Biochemist: The target is the outer membrane lipoprotein-sorting protein from Acidisarcina polymorpha.

Target sequence: MVAGQTIQMIGNDEVNGSKVYHLRAKWSDGNAFDYYIDQNTFMIAKTSTQIQQAGAVQLIESYPTKYRKLNGVTLPYSLDVRVAGQSVFEMQIQQVELNPAIDAGLFNMPQPSGGK

Starting binder: MELTVKSGGIILHLDVNLKVEDSEKAIEEFFDDLTEEFKKVSKKDLSDLEILWDSVESVAIDQVIDYLDRISKR

Co-folded model of the target and the binder:
Amino acid sequence: MVAGQTIQMIGNDEVNGSKVYHLRAKWSDGNAFDYYIDQNTFMIAKTSTQIQQAGAVQLIESYPTKYRKLNGVTLPYSLDVRVAGQSVFEMQIQQVELNPAIDAGLFNMPQPSGGK
Amino acid sequence: MELTVKSGGIILHLDVNLKVEDSEKAIEEFFDDLTEEFKKVSKKDLSDLEILWDSVESVAIDQVIDYLDRISKR
Repeated sequence: MVAGQTIQMIGNDEVNGSKVYHLRAKWSDGNAFDYYIDQNTFMIAKTSTQIQQAGAVQLIESYPTKYRKLNGVTLPYSLDVRVAGQSVFEMQIQQVELNPAIDAGLFNMPQPSGGK
Repeated sequence: MELTVKSGGIILHLDVNLKVEDSEKAIEEFFDDLTEEFKKVSKKDLSDLEILWDSVESVAIDQVIDYLDRISKR
């Protein structure tokens, strides 16, 4: 993150029936971005921000879900972005391919085909 | 819409649904922006996967914001 950012613990909350920590990151320009962190998994369960649009405030929320572990990294395989509570962007990871031939020093074995 | 994003040794297969007017154009912009972000982290390191995913979330949110800004000026 850039200089001038502060992070404030807002409190405890609940997202999708799970307890979360609610944090707020603020920048010196007054912009804020809220994170809702699952208290058990420590994964982001929700984010939110407000934008000014045509003189009105719009709430943008994102819901990363379906966390899966891949080679030691945990990723959300689903992302839903909502405007004023209404879903406008949905994304699913169908597959992640890692080519072992490019992981320097791991196997040193080329894999010229990565599937589909 | 199904997208395949490749950078270095990482291939990401995505299913994207953007519920906006001209959704195909908006998805193309999402794909182009995401591809540019992937080029910045093509170190072929497993830690880059987490950074790449943070980029996906950022690009998705930015595309939604850009769409809202465009329709508010009509």

Structural biologist: Every structure and binding effect here is a computed prediction, with no laboratory measurement behind it.

Biochemist: Round 1 is I10T+I11L+L49V+W53L in the binder. I10 and I11 lie by target E97, while L49 and W53 cover a patch including target L75, M91 and V96. What happens?

Structural biologist: A large predicted loss, with no reliable placement on the target. Shrinking both helix residues may leave that hydrophobic patch underfilled. The start remains the working design.

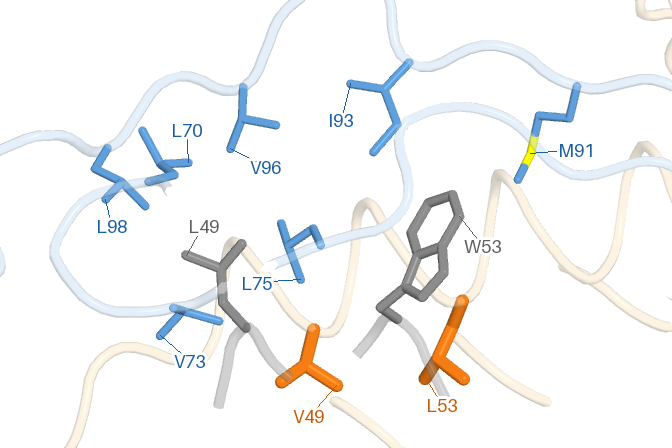
W53L and L49V, overlaid on the earlier pose near target L75, M91 and V96, with old side chains gray, new ones orange and target residues blue. Here and below, any dashes link polar atoms that lie close in one sampled model; a bond that most other predictions lack is treated as absent in the text.

Biochemist: Round 2 tries I10A+K19T+K44L+L68N. I10 and K44 only graze the target, K19 forms a salt bridge with its E90, and L68 rests on its V83.

Structural biologist: This is expected to be a weaker binder. N68 hydrogen-bonds to target Q53, and T19 keeps a backbone bond to target V88, but that probably cannot repay the lost salt bridge and hydrophobic packing.

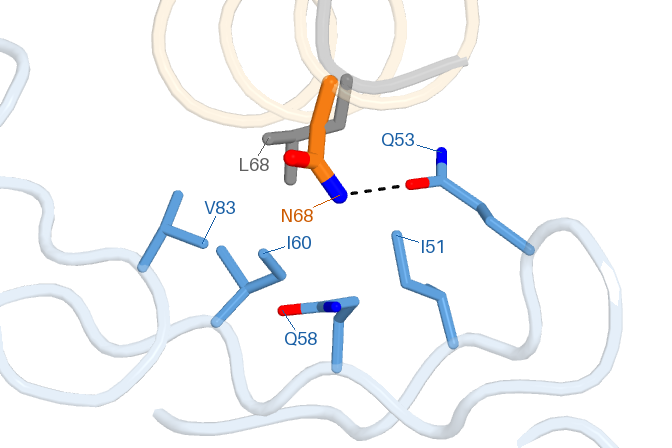
L68N among target I51, Q53, I60 and V83.

Biochemist: What about L14G+L46K+V56I+L68I in round 3? L14 sits against target M91 and I93, L46 against its N71, V56 against M91 and L68 against V83.

Structural biologist: The predicted loss is large, and the binding mode is uncertain. L14G is my suspect, since glycine removes a hydrophobic side chain and makes a strand more flexible.

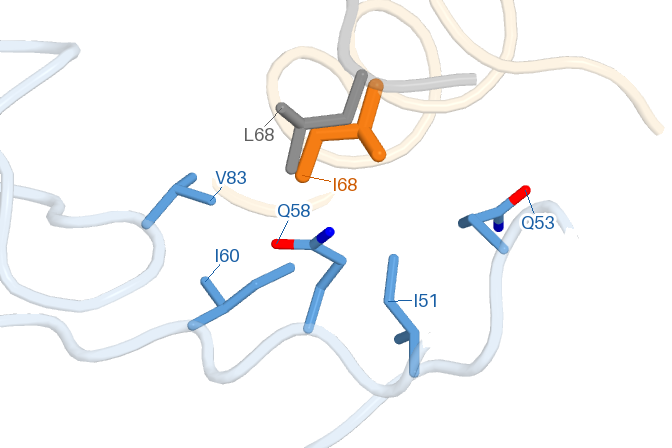
L68I beside target I51, I60 and V83.

Biochemist: Round 4 is I11V+L14G+D15A+S72A. I11 and D15 make backbone bonds to target E97 and Q92, L14 meets its M91 and I93, and S72 its Q53.

Structural biologist: It is expected to bind much more weakly. Those backbone bonds survive, but G14 hardly reaches the target. The binder also loses H13's side-chain bond to target E97 and W53's contact with target M91. Strand pairing seems to need side-chain packing behind it.

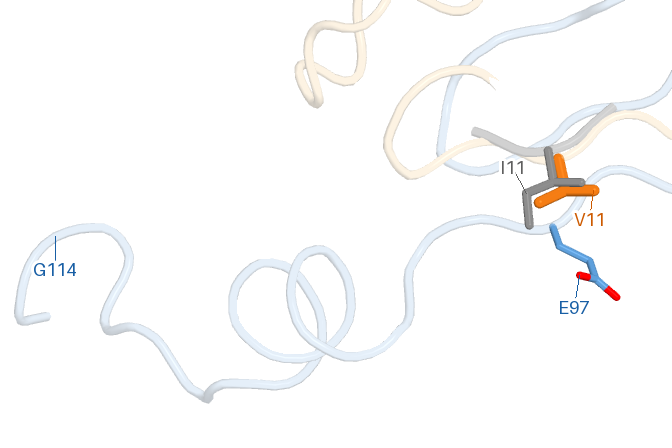
I11V near target E97 and G114.

Biochemist: Round 5 brings V16S+L18Q+L46Q+V64A. V16 and L18 contact target F89, V16 also its M91, L46 its N71, and V64 its V81 and V88.

Structural biologist: The model cannot place this one with confidence, a large predicted loss. All four positions become polar or smaller, plausibly stripping cover from the hydrophobic surface around target F89.

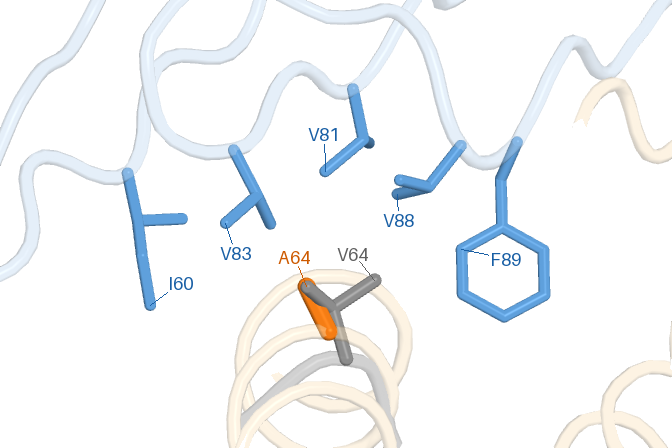
V64A near target V81, V88 and F89.

Biochemist: And L14Q+N17T+K19T+L68H for round 6? L14 lies on target M91 and I93, N17 and K19 both bond to its E90, and L68 touches its V83.

Structural biologist: Expect a far weaker binder, with no dependable pose. Glutamine and histidine may suit those nonpolar sites poorly, and threonine cannot make a salt bridge.

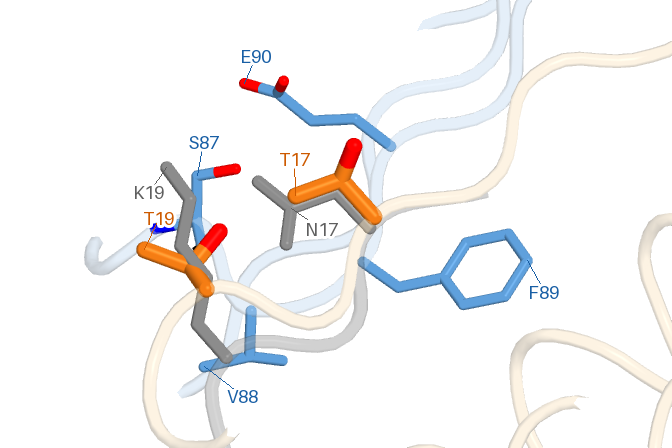
K19T and N17T beside target S87, V88, F89 and E90.

Biochemist: Round 7 combines H13K+V16P+K44E+V56I. H13 bonds to target Q94, Q95 and E97, V16 and V56 share its M91, and K44 brushes its I102.

Structural biologist: A large loss is predicted, and no convincing complex emerges. Proline lacks a backbone NH and fits strands badly, so P16 could distort the binder's pairing edge.

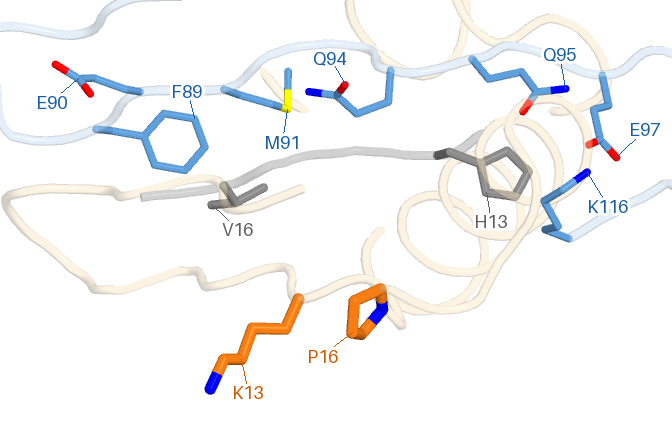
H13K and V16P, overlaid on the earlier pose near target F89, M91, Q95 and E97.

Biochemist: In round 8 we have G8S+V16N+K44L+L68S. G8 has no lasting contact, K44 skims target I102, V16 lies on its F89 and M91, and L68 on its V83.

Structural biologist: This is expected to be a much weaker binder, its pose unresolved. Polar groups at 16 and 68 would likely give up water without finding good partners on those greasy surfaces.

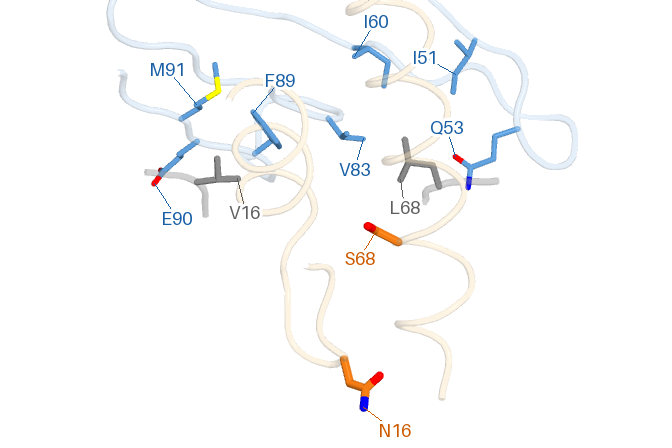
V16N and L68S, overlaid on the earlier pose near target I51, V83, F89 and M91.

Biochemist: Round 9 introduces aromatics: I10Y+V16Y+L18Y+I65W. I10 grazes target L98, V16 and L18 meet its F89, and I65 its I51.

Structural biologist: The result is a large predicted loss. Yet Y10 bonds to target N71 and packs against its V96 and L98, Y16 and Y18 retain target F89, and W65 adds target I60. Although binder L46 leaves target N71, the contacts don't explain the drop. Four bulky rings might strain the binder's fold.

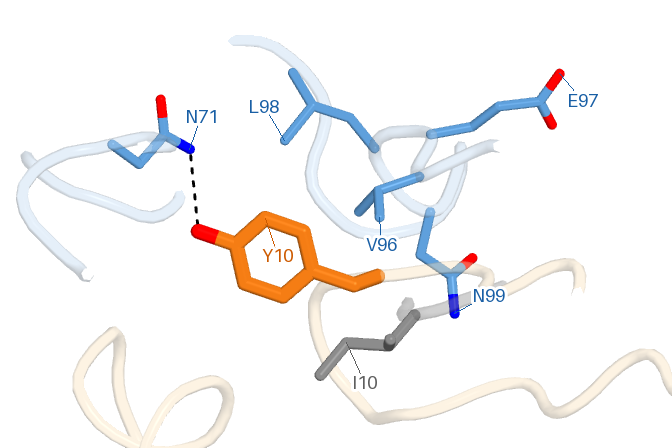
I10Y beside target N71, V96 and L98.

Biochemist: How does round 10 fare, with I10G+H13W+V64L+I65T? I10 is peripheral, H13 bonds to target E97, V64 sits on its V81 and V88, and I65 on its I51.

Structural biologist: It shows a large predicted loss and no trustworthy pose. Tryptophan may fit histidine's polar site badly, while threonine offers target I51 less nonpolar surface.

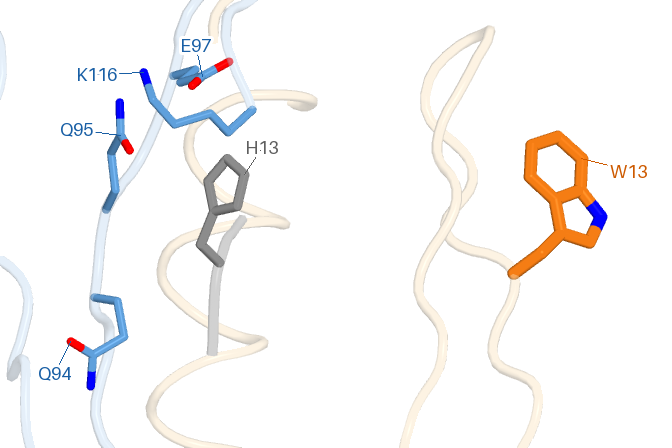
H13W, overlaid on the earlier pose near target Q94, Q95 and E97.

Biochemist: Round 11 is L18A+L46E+V56I+S72A. The old residues touch target F89, N71, M91 and Q53, respectively.

Structural biologist: This is a predicted gain, and it becomes the working design. E46 still meets target N71, while A18, I56 and A72 make only glancing contact, so the contacts offer no clear reason. Alanine's liking for helices may help at 72. V56I and S72A also appear in earlier losses, whose causes therefore probably lie elsewhere.

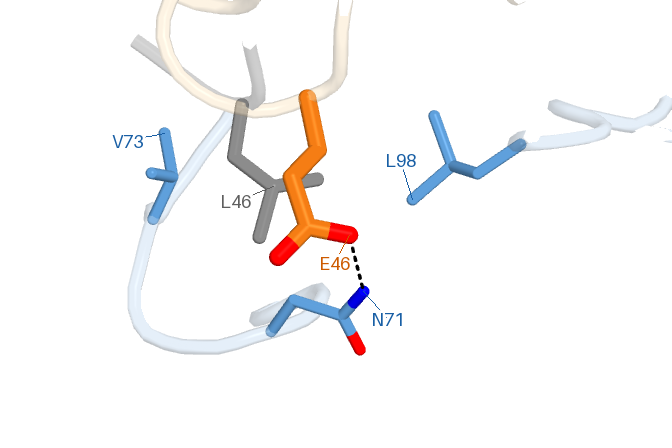
L46E near target N71, V73 and L98.

Biochemist: Round 12 adds N17K+S42E+D45G+D54N to that design. N17 makes a backbone bond to target E90, and the others have no persistent target contact.

Structural biologist: It is expected to be a stronger binder, so all four substitutions enter the working design. K17 keeps the backbone bond, K19 gains target S87, and I56 settles against target M91, while E46 leaves target N71. Lysine may complement the acidic E90, but no new salt bridge appears and no single substitution can be credited.

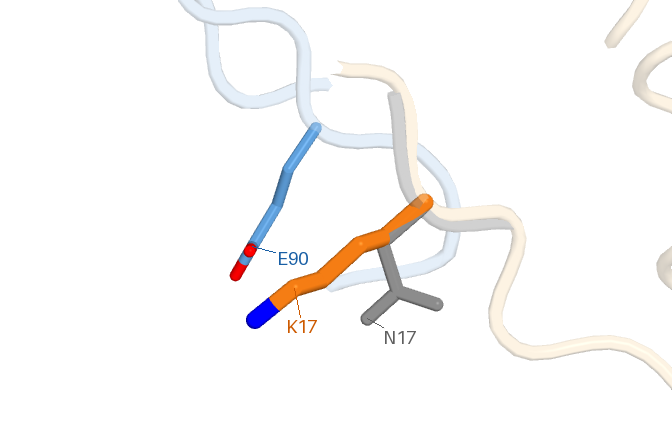
N17K beside target E90.

Biochemist: Round 13 tries G8A+I10L+H13S+V64P. G8 is free of steady contacts, I10 now rests on target L98, H13 bonds to its E97, and V64 meets its I60, V81 and V88.

Structural biologist: The predicted loss is large, with the placement in doubt. Proline probably disrupts the binder's second helix, and serine may be too short to reach target E97.

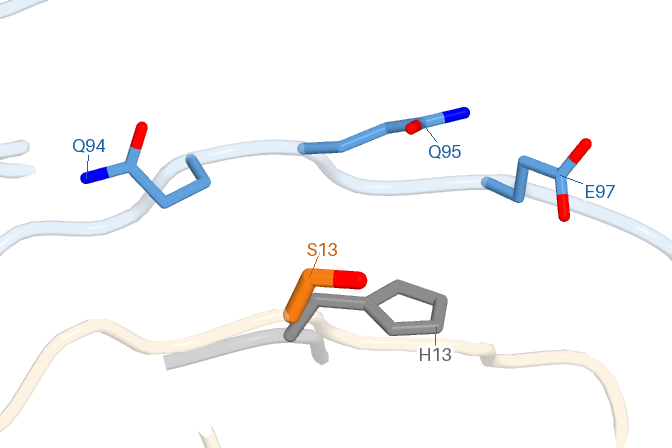
H13S near target Q94, Q95 and E97.

Biochemist: What of I11E+D15T+F30Y+L49F in round 14? I11 lies against target E97, D15 against its Q94, F30 against its F89, and L49 against its L70 and L75.

Structural biologist: This should be a much weaker binder. T15 bonds to target Q94, Y30 keeps target F89, and F49 reaches target L75, I93 and V96. But E11 sits close to the like-charged target E97, and binder H13 loses its side-chain bond there, so repulsion is a likely contributor.

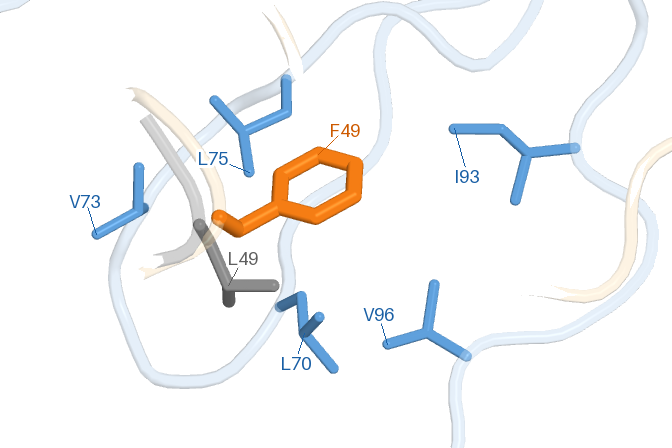
L49F among target L70, L75, I93 and V96.

Biochemist: Round 15 is V16N+K19H+I56R+L68F. V16 and I56 share target M91, K19 pairs with its E90, and L68 nestles among its I51, Q53, Q58, I60 and V83.

Structural biologist: A large predicted loss, without a credible pose. Asparagine and arginine would bring polarity and charge against target M91, and the mostly neutral histidine probably forfeits the salt bridge.

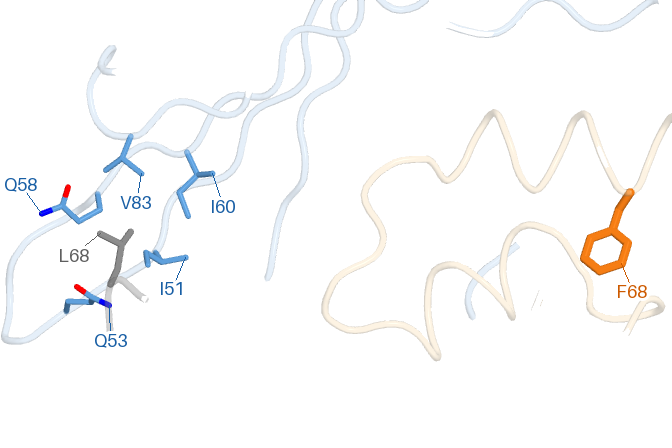
L68F, overlaid on the earlier pose among target I51, Q53, I60 and V83.

Biochemist: For round 16, take G9P+I10R+K19F+E50D. G9 makes a backbone bond to target N99, I10 touches its L98, K19 pairs with its E90, and E50 leans on its V73.

Structural biologist: The variant is expected to be a weaker binder. R10 and F19 keep their packing, but the salt bridge and the bond to target N99 vanish, and the shorter D50 scarcely reaches target V73. Binder L12, I56 and E57 also lose contacts, suggesting a looser fit overall.

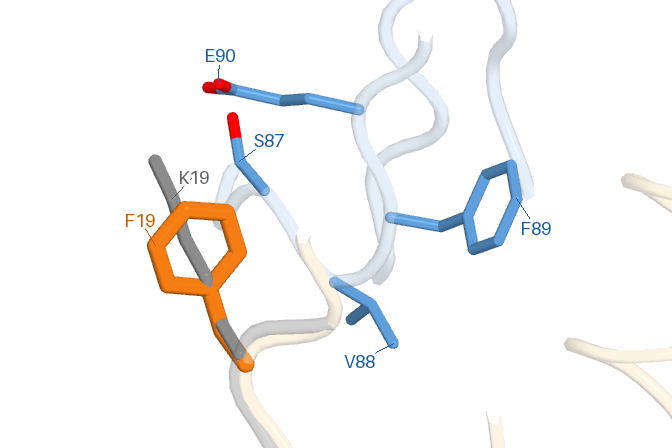
K19F beside target S87, V88, F89 and E90.

Biochemist: Round 17 is L12G+K17Q+A60N+I61K. L12 packs against target V96, K17 bonds to the backbone of its E90, A60 meets its F89, and I61 its F33.

Structural biologist: That gives a large predicted loss and no well-defined complex. Glycine removes a packing side chain, while asparagine and lysine likely suit the target's two phenylalanines poorly.

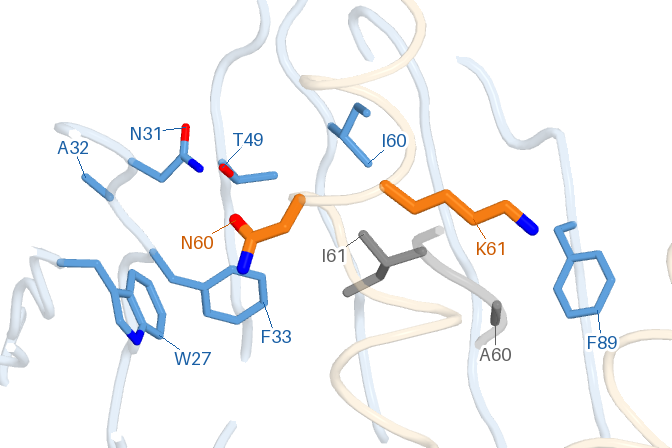
I61K and A60N, overlaid on the earlier pose near target F33, I60 and F89.

Biochemist: Which design comes out best?

Structural biologist: The one from round 12, carrying N17K+L18A+S42E+D45G+L46E+D54N+V56I+S72A. It has a confidently modelled interface and a large predicted gain over the start.

Final binder: MELTVKSGGIILHLDVKAKVEDSEKAIEEFFDDLTEEFKKVEKKGESDLEILWNSIESVAIDQVIDYLDRIAKR

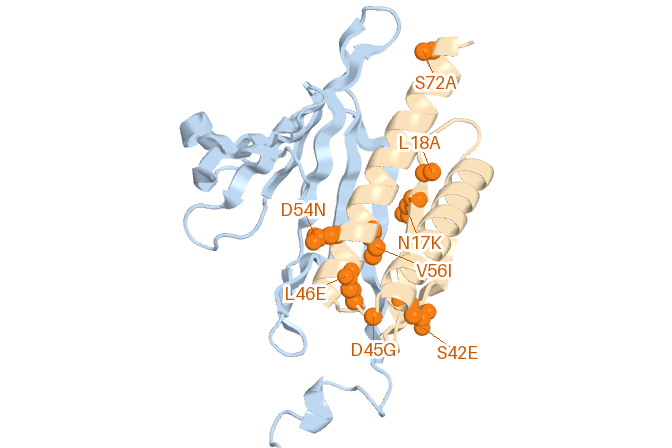
The whole final complex, with the target pale blue, the binder pale orange and side chains that differ from the start as orange spheres.

Biochemist: So what does this target want from a binder?

Structural biologist: The predictions favor backbone pairing from binder G9 to K19 along target N99 to V88. On that strand, aliphatic L12, L14 and V16 cover target V96, I93, M91 and F89, while H13 bonds to target E97 and K19 pairs with target E90.

They also favor a largely hydrophobic helix face: binder L49 by target L75, W53 by target P76 and L79, I56 on target M91, a small A60 on target F89, and I61 on target F33. Binder V64, I65 and L68 fill the patch around target I51, I60, V81 and V83. Polar bonds come from binder E57 to target T47 and S62, and from binder D69 to target Q53.

Because substitutions come in groups, the cautions are inferences. Avoid glycine at 12 or 14, proline in the pairing strand or helix, polar residues at the hydrophobic positions, an acid at 11, losing the histidine at 13 or the lysine at 19, and adding several aromatics at once.